# Nanobody design against replication initiator protein A

The target is replication initiator protein A from Leuconostoc.

Target sequence: MERISLKQVETSERFYRVPKALLLNPFYKCLKPEAKLAYSLLRNRFNLSISNEWIDSKGDVYLYYPNEKLAHDLNVGKDKVIRIKKELHEYGLLEE

Starting nanobody, numbered sequentially along the chain: QVQLQESGGGLVQPGGSLRLSCAASGSISSNFIMGWYRQAPGKQREQVATISSAGVIGYADSVKGRFTISRDNAKNTVYLQMNSLKPEDTAVYYCNAFRLGGGFDEEDSWGQGTQVTVSS

Predicted starting complex, target first:
């Protein structure tokens, strides 16, 4: 196993935050790693939506993350994105 | 805030059955995972069973096949049917409601607990 030396020059926006509960709460044990990653991408995009005032005519914050974009960002097929979003909904992590 | 009220604990003989109920009120919604944890004297609190509103269930290995969790979404109530009870099931049982909130915050609510005692 090779050693990895991590030298940080900047700390801003080099990471996507993963909620600790997805890794530590036993309820999420069977949630697939791809779904955990997908949730983390969606959640970071949702926070960006609030910051950029992506607000509909009712004053509700909306999230625009098309299946094609999520498929590209995760390097998976579109059918898998659909299954990932369904799994997230079943675990109470996504309401669309 | 979510408020949780447990009921159904008590004293039973080994091999007996009990049914716990937990009613949620306040700011409860369908994206909360609900469930039961237990704590025996001198031990850490452990997960017993959890259930999402979509019916995703998790059981601790020690109760699998003996305990059944169910959920009535319309009443915001979760039930734990405990069969074939053993003395090692003796504990205070706590209802829990959990969700990941906005801004990476966690929302975690607990009931006061109900005592289950299985006599030897």
């Amino acid at each position: 196993m090779e050693r990895i030396s991590l030298k940080q020059v900047e700390t801003s926006e080099r990471f996507y935050r993963v909620p600790k509960a997805l890794l530590l709460n036993p309820f999420y044990k069977c949630l697939k790693p791809e779904a955990k990653l997908a949730y983390s991408l969606l959640r970071n995009r949702f926070n960006l939506s609030i910051s950029n005032e992506w607000i509909d005519s009712k004053g509700d914050v909306y999230l625009y993350y098309p299946n094609e974009k999520l498929a590209h960002d995760l390097n998976v097929g579109k059918d898998k994105v659909i299954r990932i979003k369904k799994e997230l909904h079943e675990y109470g992590l996504l309401e669309e | 805030q979510v408020q949780l009220q447990e009921s159904g604990g008590g004293l039973v003989q080994p091999g007996g059955s009990l049914r716990l109920s937990c009613a949620a009120s306040g700011s409860i919604s369908s994206n909360f995972i609900m469930g039961w944890y237990r704590q025996a004297p001198g031990k850490q609190r452990e997960q017993v069973a959890t259930i999402s509103s979509a019916g995703v269930i998790g059981y601790a290995d020690s109760v699998k096949g003996r305990f059944t969790i169910s959920r009535d979404n319309a009443k915001n109530t979760v039930y734990l049917q405990m069969n074939s009870l053993k003395p090692e099931d003796t504990a205070v049982y706590y209802c829990n409601a959990f969700r990941l909130g906005g801004g990476f915050d966690e929302e975690d609510s607990w009931g006061q607990g109900t005592q289950v005692t299985v006599s030897s």

Nothing here is measured in a lab: structures and outcomes alike come from computed predictions of the interface.

## Design 1: positions 31 and 102

Mutating N to L at position 31 in CDR1 and G to W at position 102 in CDR3 gives a better predicted binder than the start. The old residues only graze the target, N31 at G92 and E95, and G102 at R43. L31 now rests against target G92 and E95, while W102 covers target Y39, L42, R43 and F46. Added nonpolar contact may explain the gain, though neither mutation is tested alone. This becomes the working design.

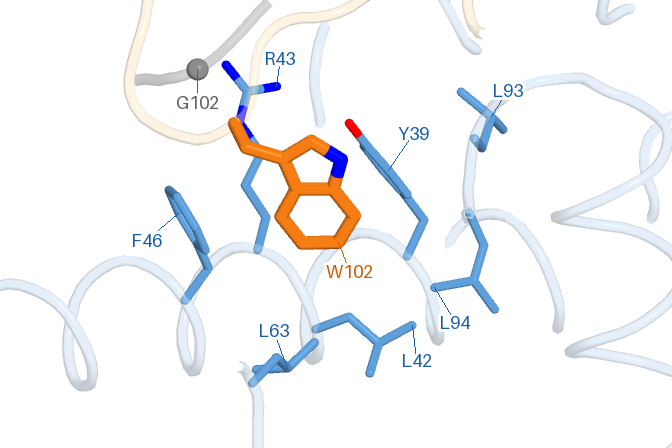
G to W at position 102, with the old residue in gray, the new in orange, and target residues including Y39, L42, R43 and F46 in blue. Dashes in these pictures mark polar contacts in a single prediction; the discussion ignores those that don't recur across predictions.

## Design 2: position 104

With F to Y at position 104 in CDR3, the nanobody scores about level with the working design. F104 only brushes target R43, whereas the tyrosine lies against R17 and R43 and hydrogen bonds to N47. The extra contacts bring no evident benefit, and F104 stays.

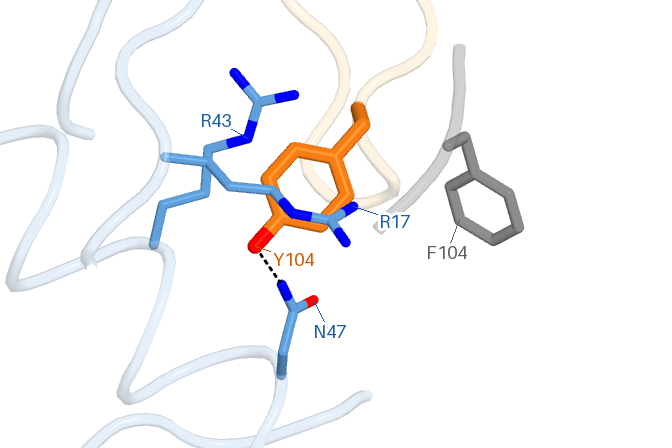
F to Y at position 104 near target R17, R43 and N47, with the old binder laid onto the new pose.

## Design 3: position 54

A to N at position 54 in CDR2 is predicted to weaken binding. Asparagine keeps alanine's contact with target E90 and adds a hydrogen bond to the backbone of H89. Elsewhere, binder S52 gains target F27 and binder L31 loses target G92. These contacts do not clearly explain the decline, and the mutation is dropped.

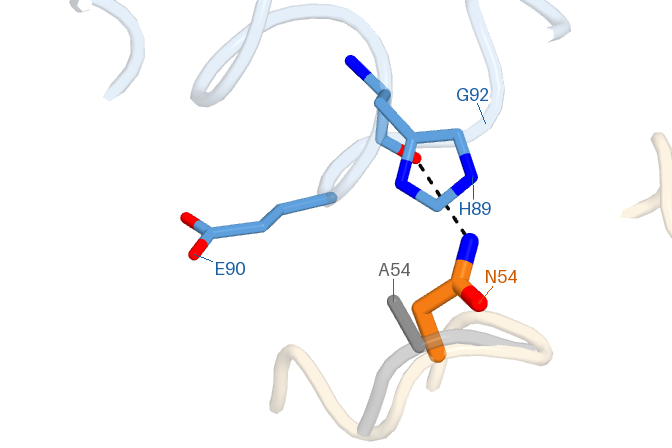
A to N at position 54 beside target H89, E90 and G92.

## Design 4: positions 100 and 104

Two CDR3 mutations, L to Y at position 100 and F to S at position 104, together score below the working design. L100 sits in a largely hydrophobic patch made of target P19, A21, L22, Y39 and L93. Tyrosine hydrogen bonds to target R43 but gives up L22 and L93, and binder F98 loses target A21. S104, like the phenylalanine before it, only skims R43. A hydroxyl may suit the patch poorly, but the serine could also contribute. Neither is kept.

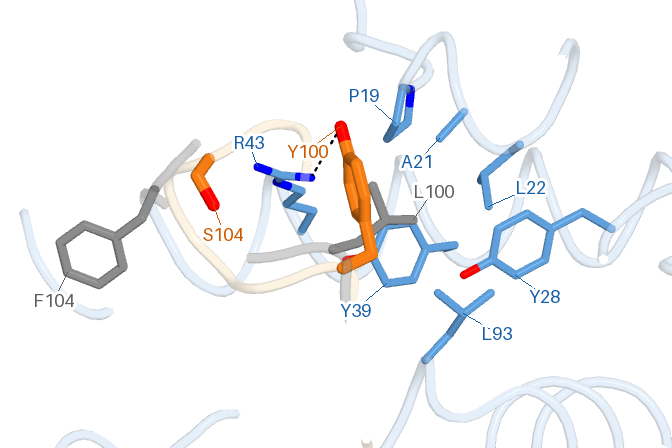
L to Y at position 100 and F to S at position 104, with target P19, A21, L22, Y39, R43 and L93.

## Design 5: position 33

Changing I to M at position 33 in CDR1 is expected to hurt. Isoleucine leans on target F27. Methionine does too, and reaches Y28 and Y91 as well, but binder V56 loses its own contact with F27. The longer, more flexible chain may disturb the fit around that ring. The working design keeps I33.

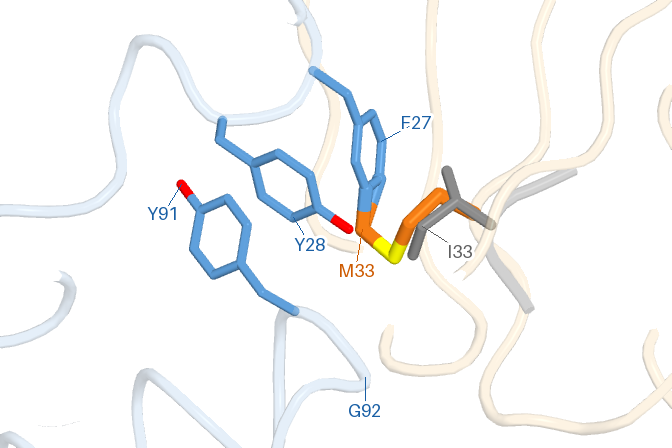
I to M at position 33 among target F27, Y28 and Y91.

## Design 6: positions 56 and 102

V to N at position 56 in CDR2, with W to H at position 102 in CDR3, makes a far poorer predicted binder. Valine touches target F27, E90 and Y91, of which asparagine retains only Y91. Histidine leaves the tryptophan's site for target I55 and V61, with a backbone hydrogen bond to R43. Gains elsewhere, including a salt bridge from binder R99 to target D60, do not compensate. Losing a nonpolar side chain beside the aromatic rings is a plausible cause, though not isolated here. Both mutations are discarded.

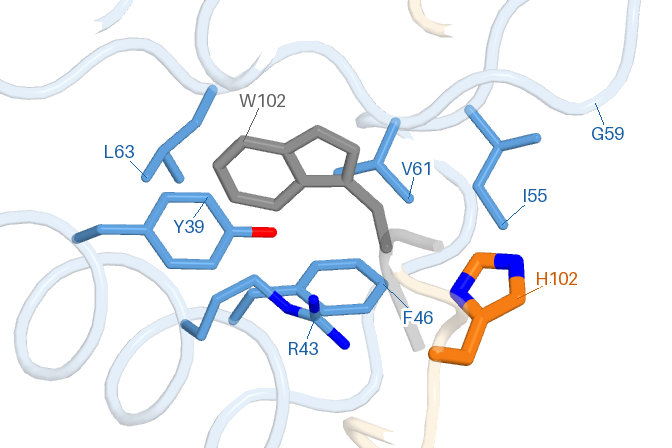
W to H at position 102, with target Y39, R43, F46, I55 and V61.

## Design 7: position 98

F to L at position 98 in CDR3 leaves predicted binding about unchanged. The ring contacts target A21 and Y28, while the smaller leucine just reaches N25 and Y28. Binder I33 and L100 pick up target Y28, although L100 loses P19 and Y39, so neighbors may partly make up for the missing ring. F98 is retained.

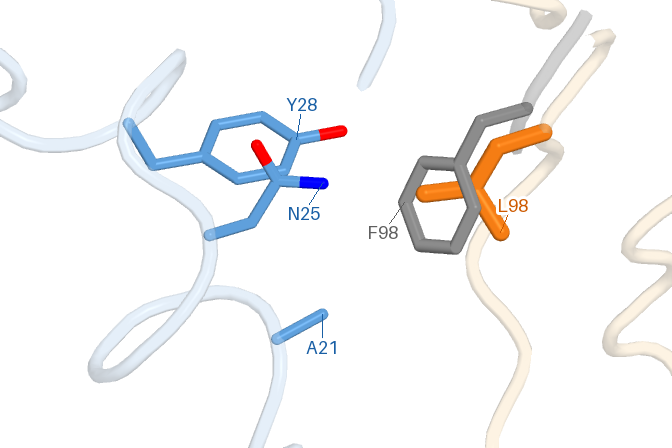
F to L at position 98 near target A21, N25 and Y28.

## Design 8: position 33

I to S at position 33 scores far below the working design. The nanobody can no longer be placed reliably on the target, so serine's contacts are unknown. A small polar side chain probably cannot replace the hydrophobic surface that isoleucine offers target F27. I33 stays.

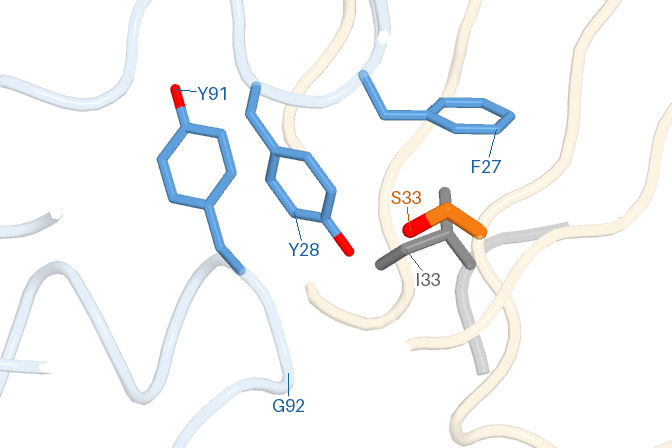
I to S at position 33, with target F27, Y28 and Y91.

## Design 9: position 100

L to E at position 100 is predicted to weaken binding sharply. Leucine's contacts with target P19, A21, L22, Y39 and L93 give way to an uncertain binding arrangement. Burying a carboxylate among these residues would likely be costly, even with target R43 nearby. The mutation is rejected.

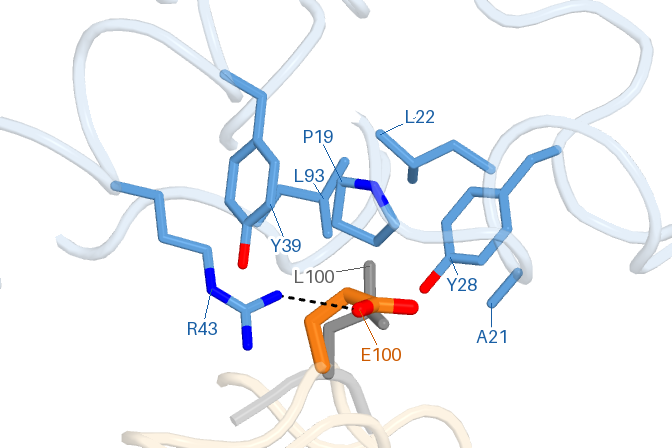
L to E at position 100, with target P19, A21, L22, Y39, R43 and L93.

## Design 10: positions 30 and 100

Pairing S to T at position 30 in CDR1 with L to F at position 100 is expected to make little difference. S30 has no consistent partner, and threonine only grazes target E95. Phenylalanine keeps all of leucine's partners and adds target Y28 and R43. Meanwhile, binder W102 loses target Y39 and L42, so gains and losses may cancel. The working design is unchanged.

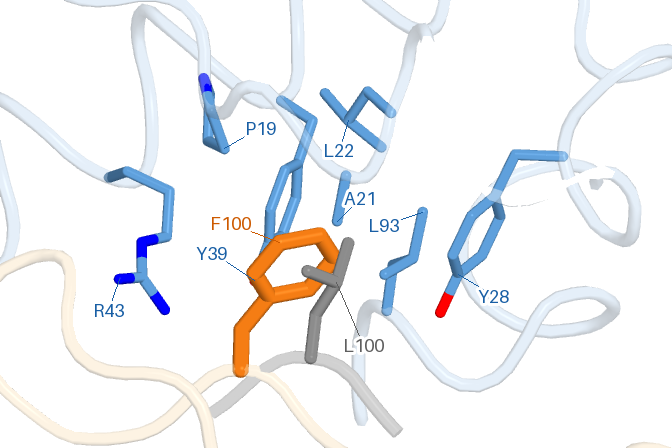
L to F at position 100 among target P19, A21, L22, Y28, Y39, R43 and L93.

## Design 11: positions 33 and 106

A much poorer predicted binder results from I to F at position 33 and E to A at position 106 in CDR3. Beforehand, I33 rests on target F27 and E106 lightly touches target A21. Afterward, there is no dependable model of the complex. Since methionine and serine also fare poorly at 33, an ill-fitting ring is a reasonable suspect, but the lost charge at 106 may matter too. Neither mutation is carried forward.

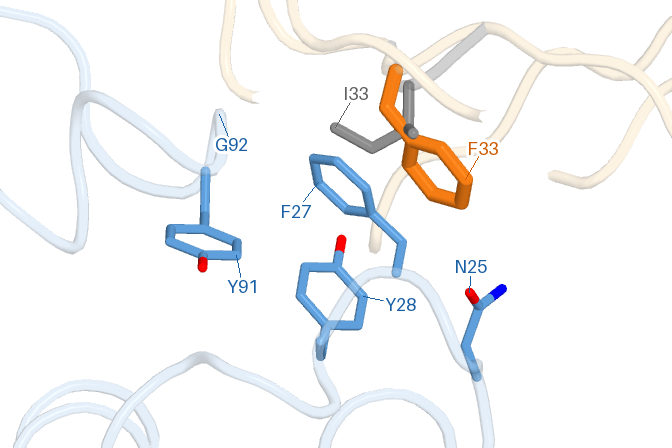
I to F at position 33, with target N25, F27, Y28 and Y91.

## Design 12: positions 30 and 52

S to T at position 30 plus S to R at position 52 in CDR2 is expected to hurt badly. In the working design, S30 has no stable contact and S52 hydrogen bonds to the backbone of target E90. The mutant's placement is too uncertain to assign contacts. Because T30 is tolerated in design 10, the likelier problem is a long, charged arginine where a small serine fits. Both serines stay.

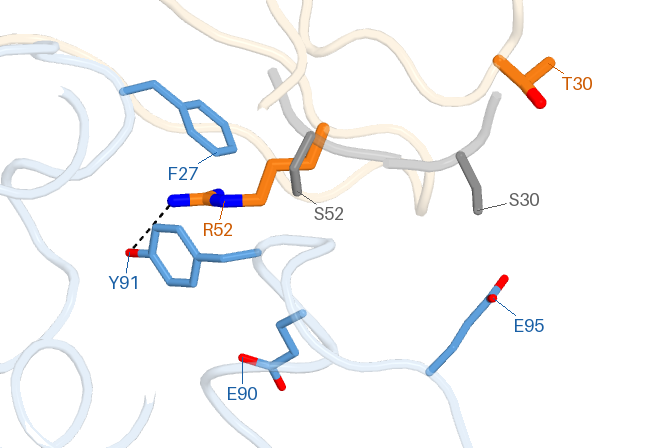
S to R at position 52 and S to T at position 30, with target F27, E90, Y91 and E95.

## Design 13: position 103

G to I at position 103 in CDR3 scores on a par with the working design. Glycine makes glancing contact with target R43, F46 and N47, while isoleucine settles against F46 and I50. There seems to be room for a side chain but little reward for adding one, and G103 remains.

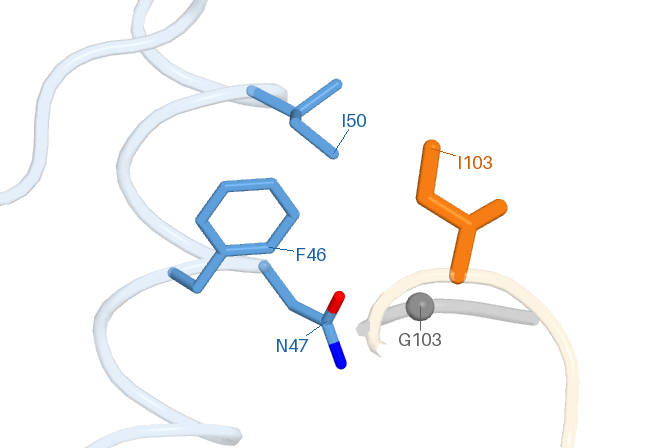
G to I at position 103 beside target F46, N47 and I50.

## Design 14: positions 54 and 103

Predicted binding holds roughly steady with A to T at position 54 and G to P at position 103. Threonine keeps target E90, hydrogen bonds to its backbone and adds contact with H89. P103 replaces glycine's light contacts with a backbone hydrogen bond to target R43. New polar links form to target K58 and D60, but binder W102 loses target Y39 and L42, perhaps offsetting them. The pair is not adopted.

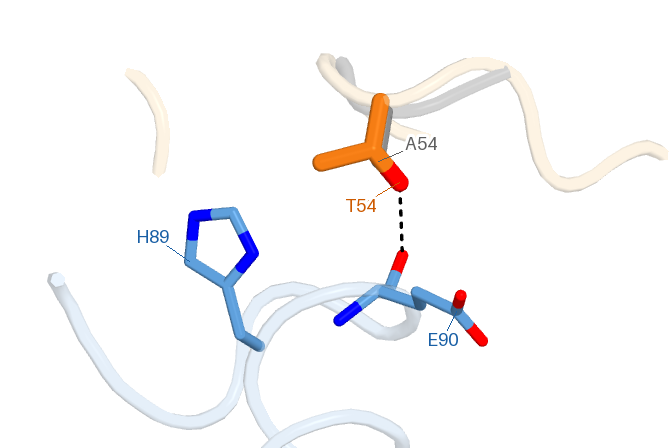
A to T at position 54 beside target H89 and E90.

## Design 15: positions 100 and 102

L to F at position 100 with W to P at position 102 is predicted to strengthen binding. F100 again adds target Y28 and R43 to leucine's contacts, while proline gives up the tryptophan's contacts and finds no lasting partner. Binder I33 gains target Y28, binder S52 gains target Y91, and framework Q47 hydrogen bonds to the backbone of target F27.

F100 brings no net gain alongside W102 in design 10, so proline may help by shaping the loop or making room for the ring. The working design now carries L31, F100 and P102.

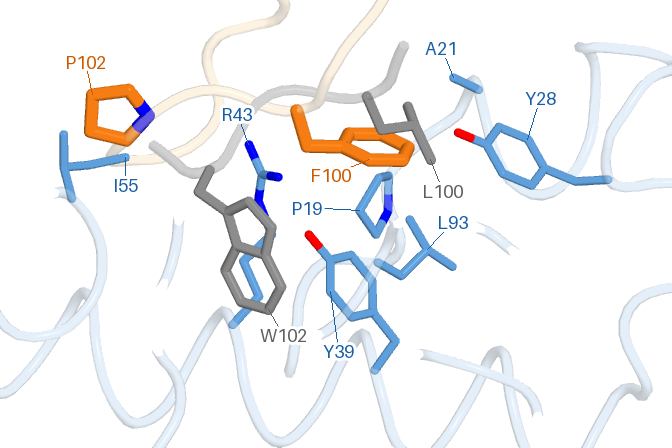
L to F at position 100 and W to P at position 102, with target P19, A21, Y28, Y39, R43 and L93.

## Design 16: positions 52 and 104

Together, S to I at position 52 and F to H at position 104 score far below the working design. S52 had bonded to the backbone of target E90 and touched Y91, while F104 lay against target R17 and N44. No trustworthy arrangement emerges for the mutant. Isoleucine adds bulk and removes a hydroxyl, which could explain the drop, though histidine's share is unknown. Both are dropped.

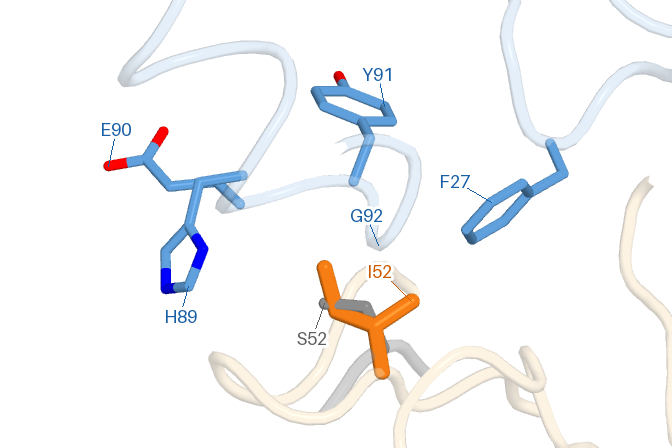
S to I at position 52, with target F27, H89, E90 and Y91.

## Design 17: positions 98 and 102

F to L at position 98 and P to R at position 102 are predicted to weaken binding greatly. L98 loses target A21 and only brushes N25. Unlike proline, R102 engages the target, hydrogen bonding to N52 and, through its backbone, to R43. However, binder Q47 loses target N25, P26 and F27. L98 alone is neutral in design 7, in an earlier background, so removing proline or combining the mutations may shift the nanobody unfavorably. F98 and P102 stay.

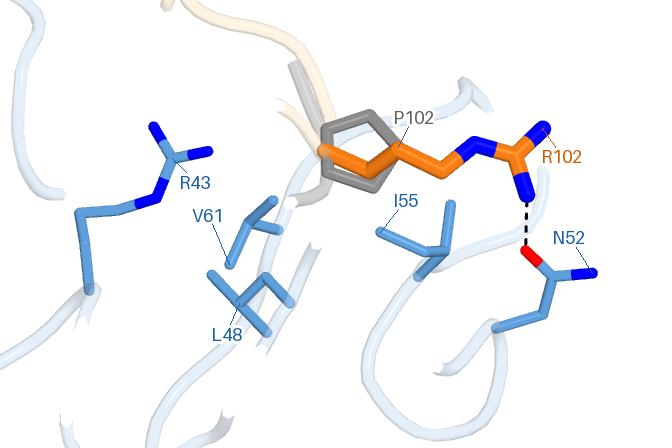
P to R at position 102 near target R43, N52, I55 and V61.

## Design 18: position 58

G to Y at position 58 in CDR2 scores above the working design. Glycine scarcely reaches target F27, whereas tyrosine lies against both P26 and F27. Aromatic rings pair well with proline and phenylalanine, which probably outweighs the lost hydrogen bond from binder Q47 to the F27 backbone. Y58 joins the working design.

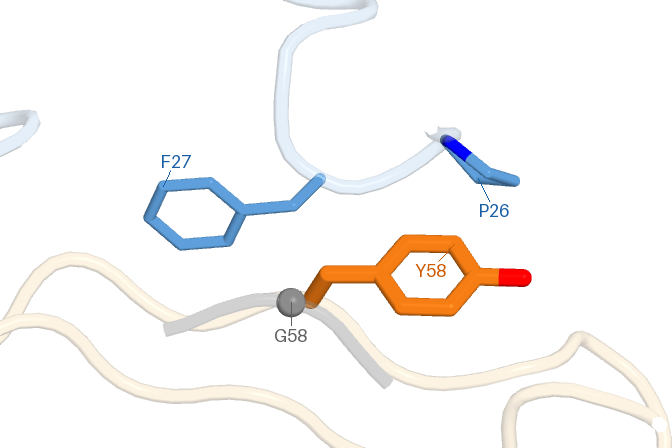
G to Y at position 58 beside target P26 and F27.

## Design 19: positions 30 and 52

S to T at position 30 and S to T at position 52 yield a far poorer predicted binder. S30 grazes target G92 and E95, and T30 only E95. T52 preserves serine's hydrogen bond to the target E90 backbone and its contact with Y91, and adds F27. The contacts do not account for so large a drop. Given design 10, crowding by the extra methyl at 52 is the likelier cause, but this is an inference. Neither mutation is kept.

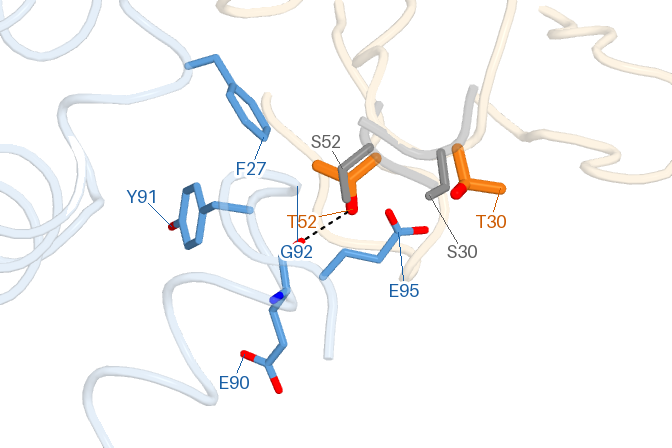
S to T at positions 52 and 30, with target F27, E90, Y91, G92 and E95.

## The final design

Design 18 is the best overall and scores far above the start, with moderate confidence in its predicted interface. Its net mutations are N to L at position 31, G to Y at position 58, L to F at position 100 and G to P at position 102.

Final sequence: QVQLQESGGGLVQPGGSLRLSCAASGSISSLFIMGWYRQAPGKQREQVATISSAGVIYYADSVKGRFTISRDNAKNTVYLQMNSLKPEDTAVYYCNAFRFGPGFDEEDSWGQGTQVTVSS

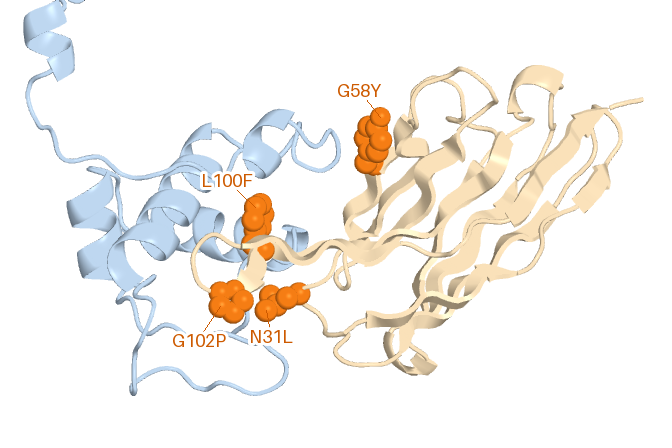
The final complex, with the target in pale blue, the binder in pale orange and the side chains that differ from the start as orange spheres.

## What this target wants from a binder

The predictions favor nonpolar side chains fitted closely around target P26, F27, Y28 and Y91. Binder I33, T50, V56 and Y58 surround F27, and the aromatic ring at 58 is the only gain traced to a single mutation. Isoleucine is preferred at 33, where methionine and serine each score lower. Nearby, S52 bonds to the target E90 backbone, and every design that enlarges it scores far lower, although each carries a second mutation. Asparagine is disfavored at 54 and possibly at 56.

The patch formed by target P19, A21, L22, Y39 and L93 favors leucine or phenylalanine at binder position 100, with phenylalanine doing best when paired with proline at 102. Glutamate at 100 is best avoided, and perhaps tyrosine too. The backbone of binder G101 and G103 hydrogen bonds to target R43, while binder L31, F98 and F104 supply further nonpolar contact.

More contacts do not by themselves make a better predicted binder. Isoleucine at 103 and tyrosine at 104 add them without benefit, while the favored proline at 102 has no steady contact at all.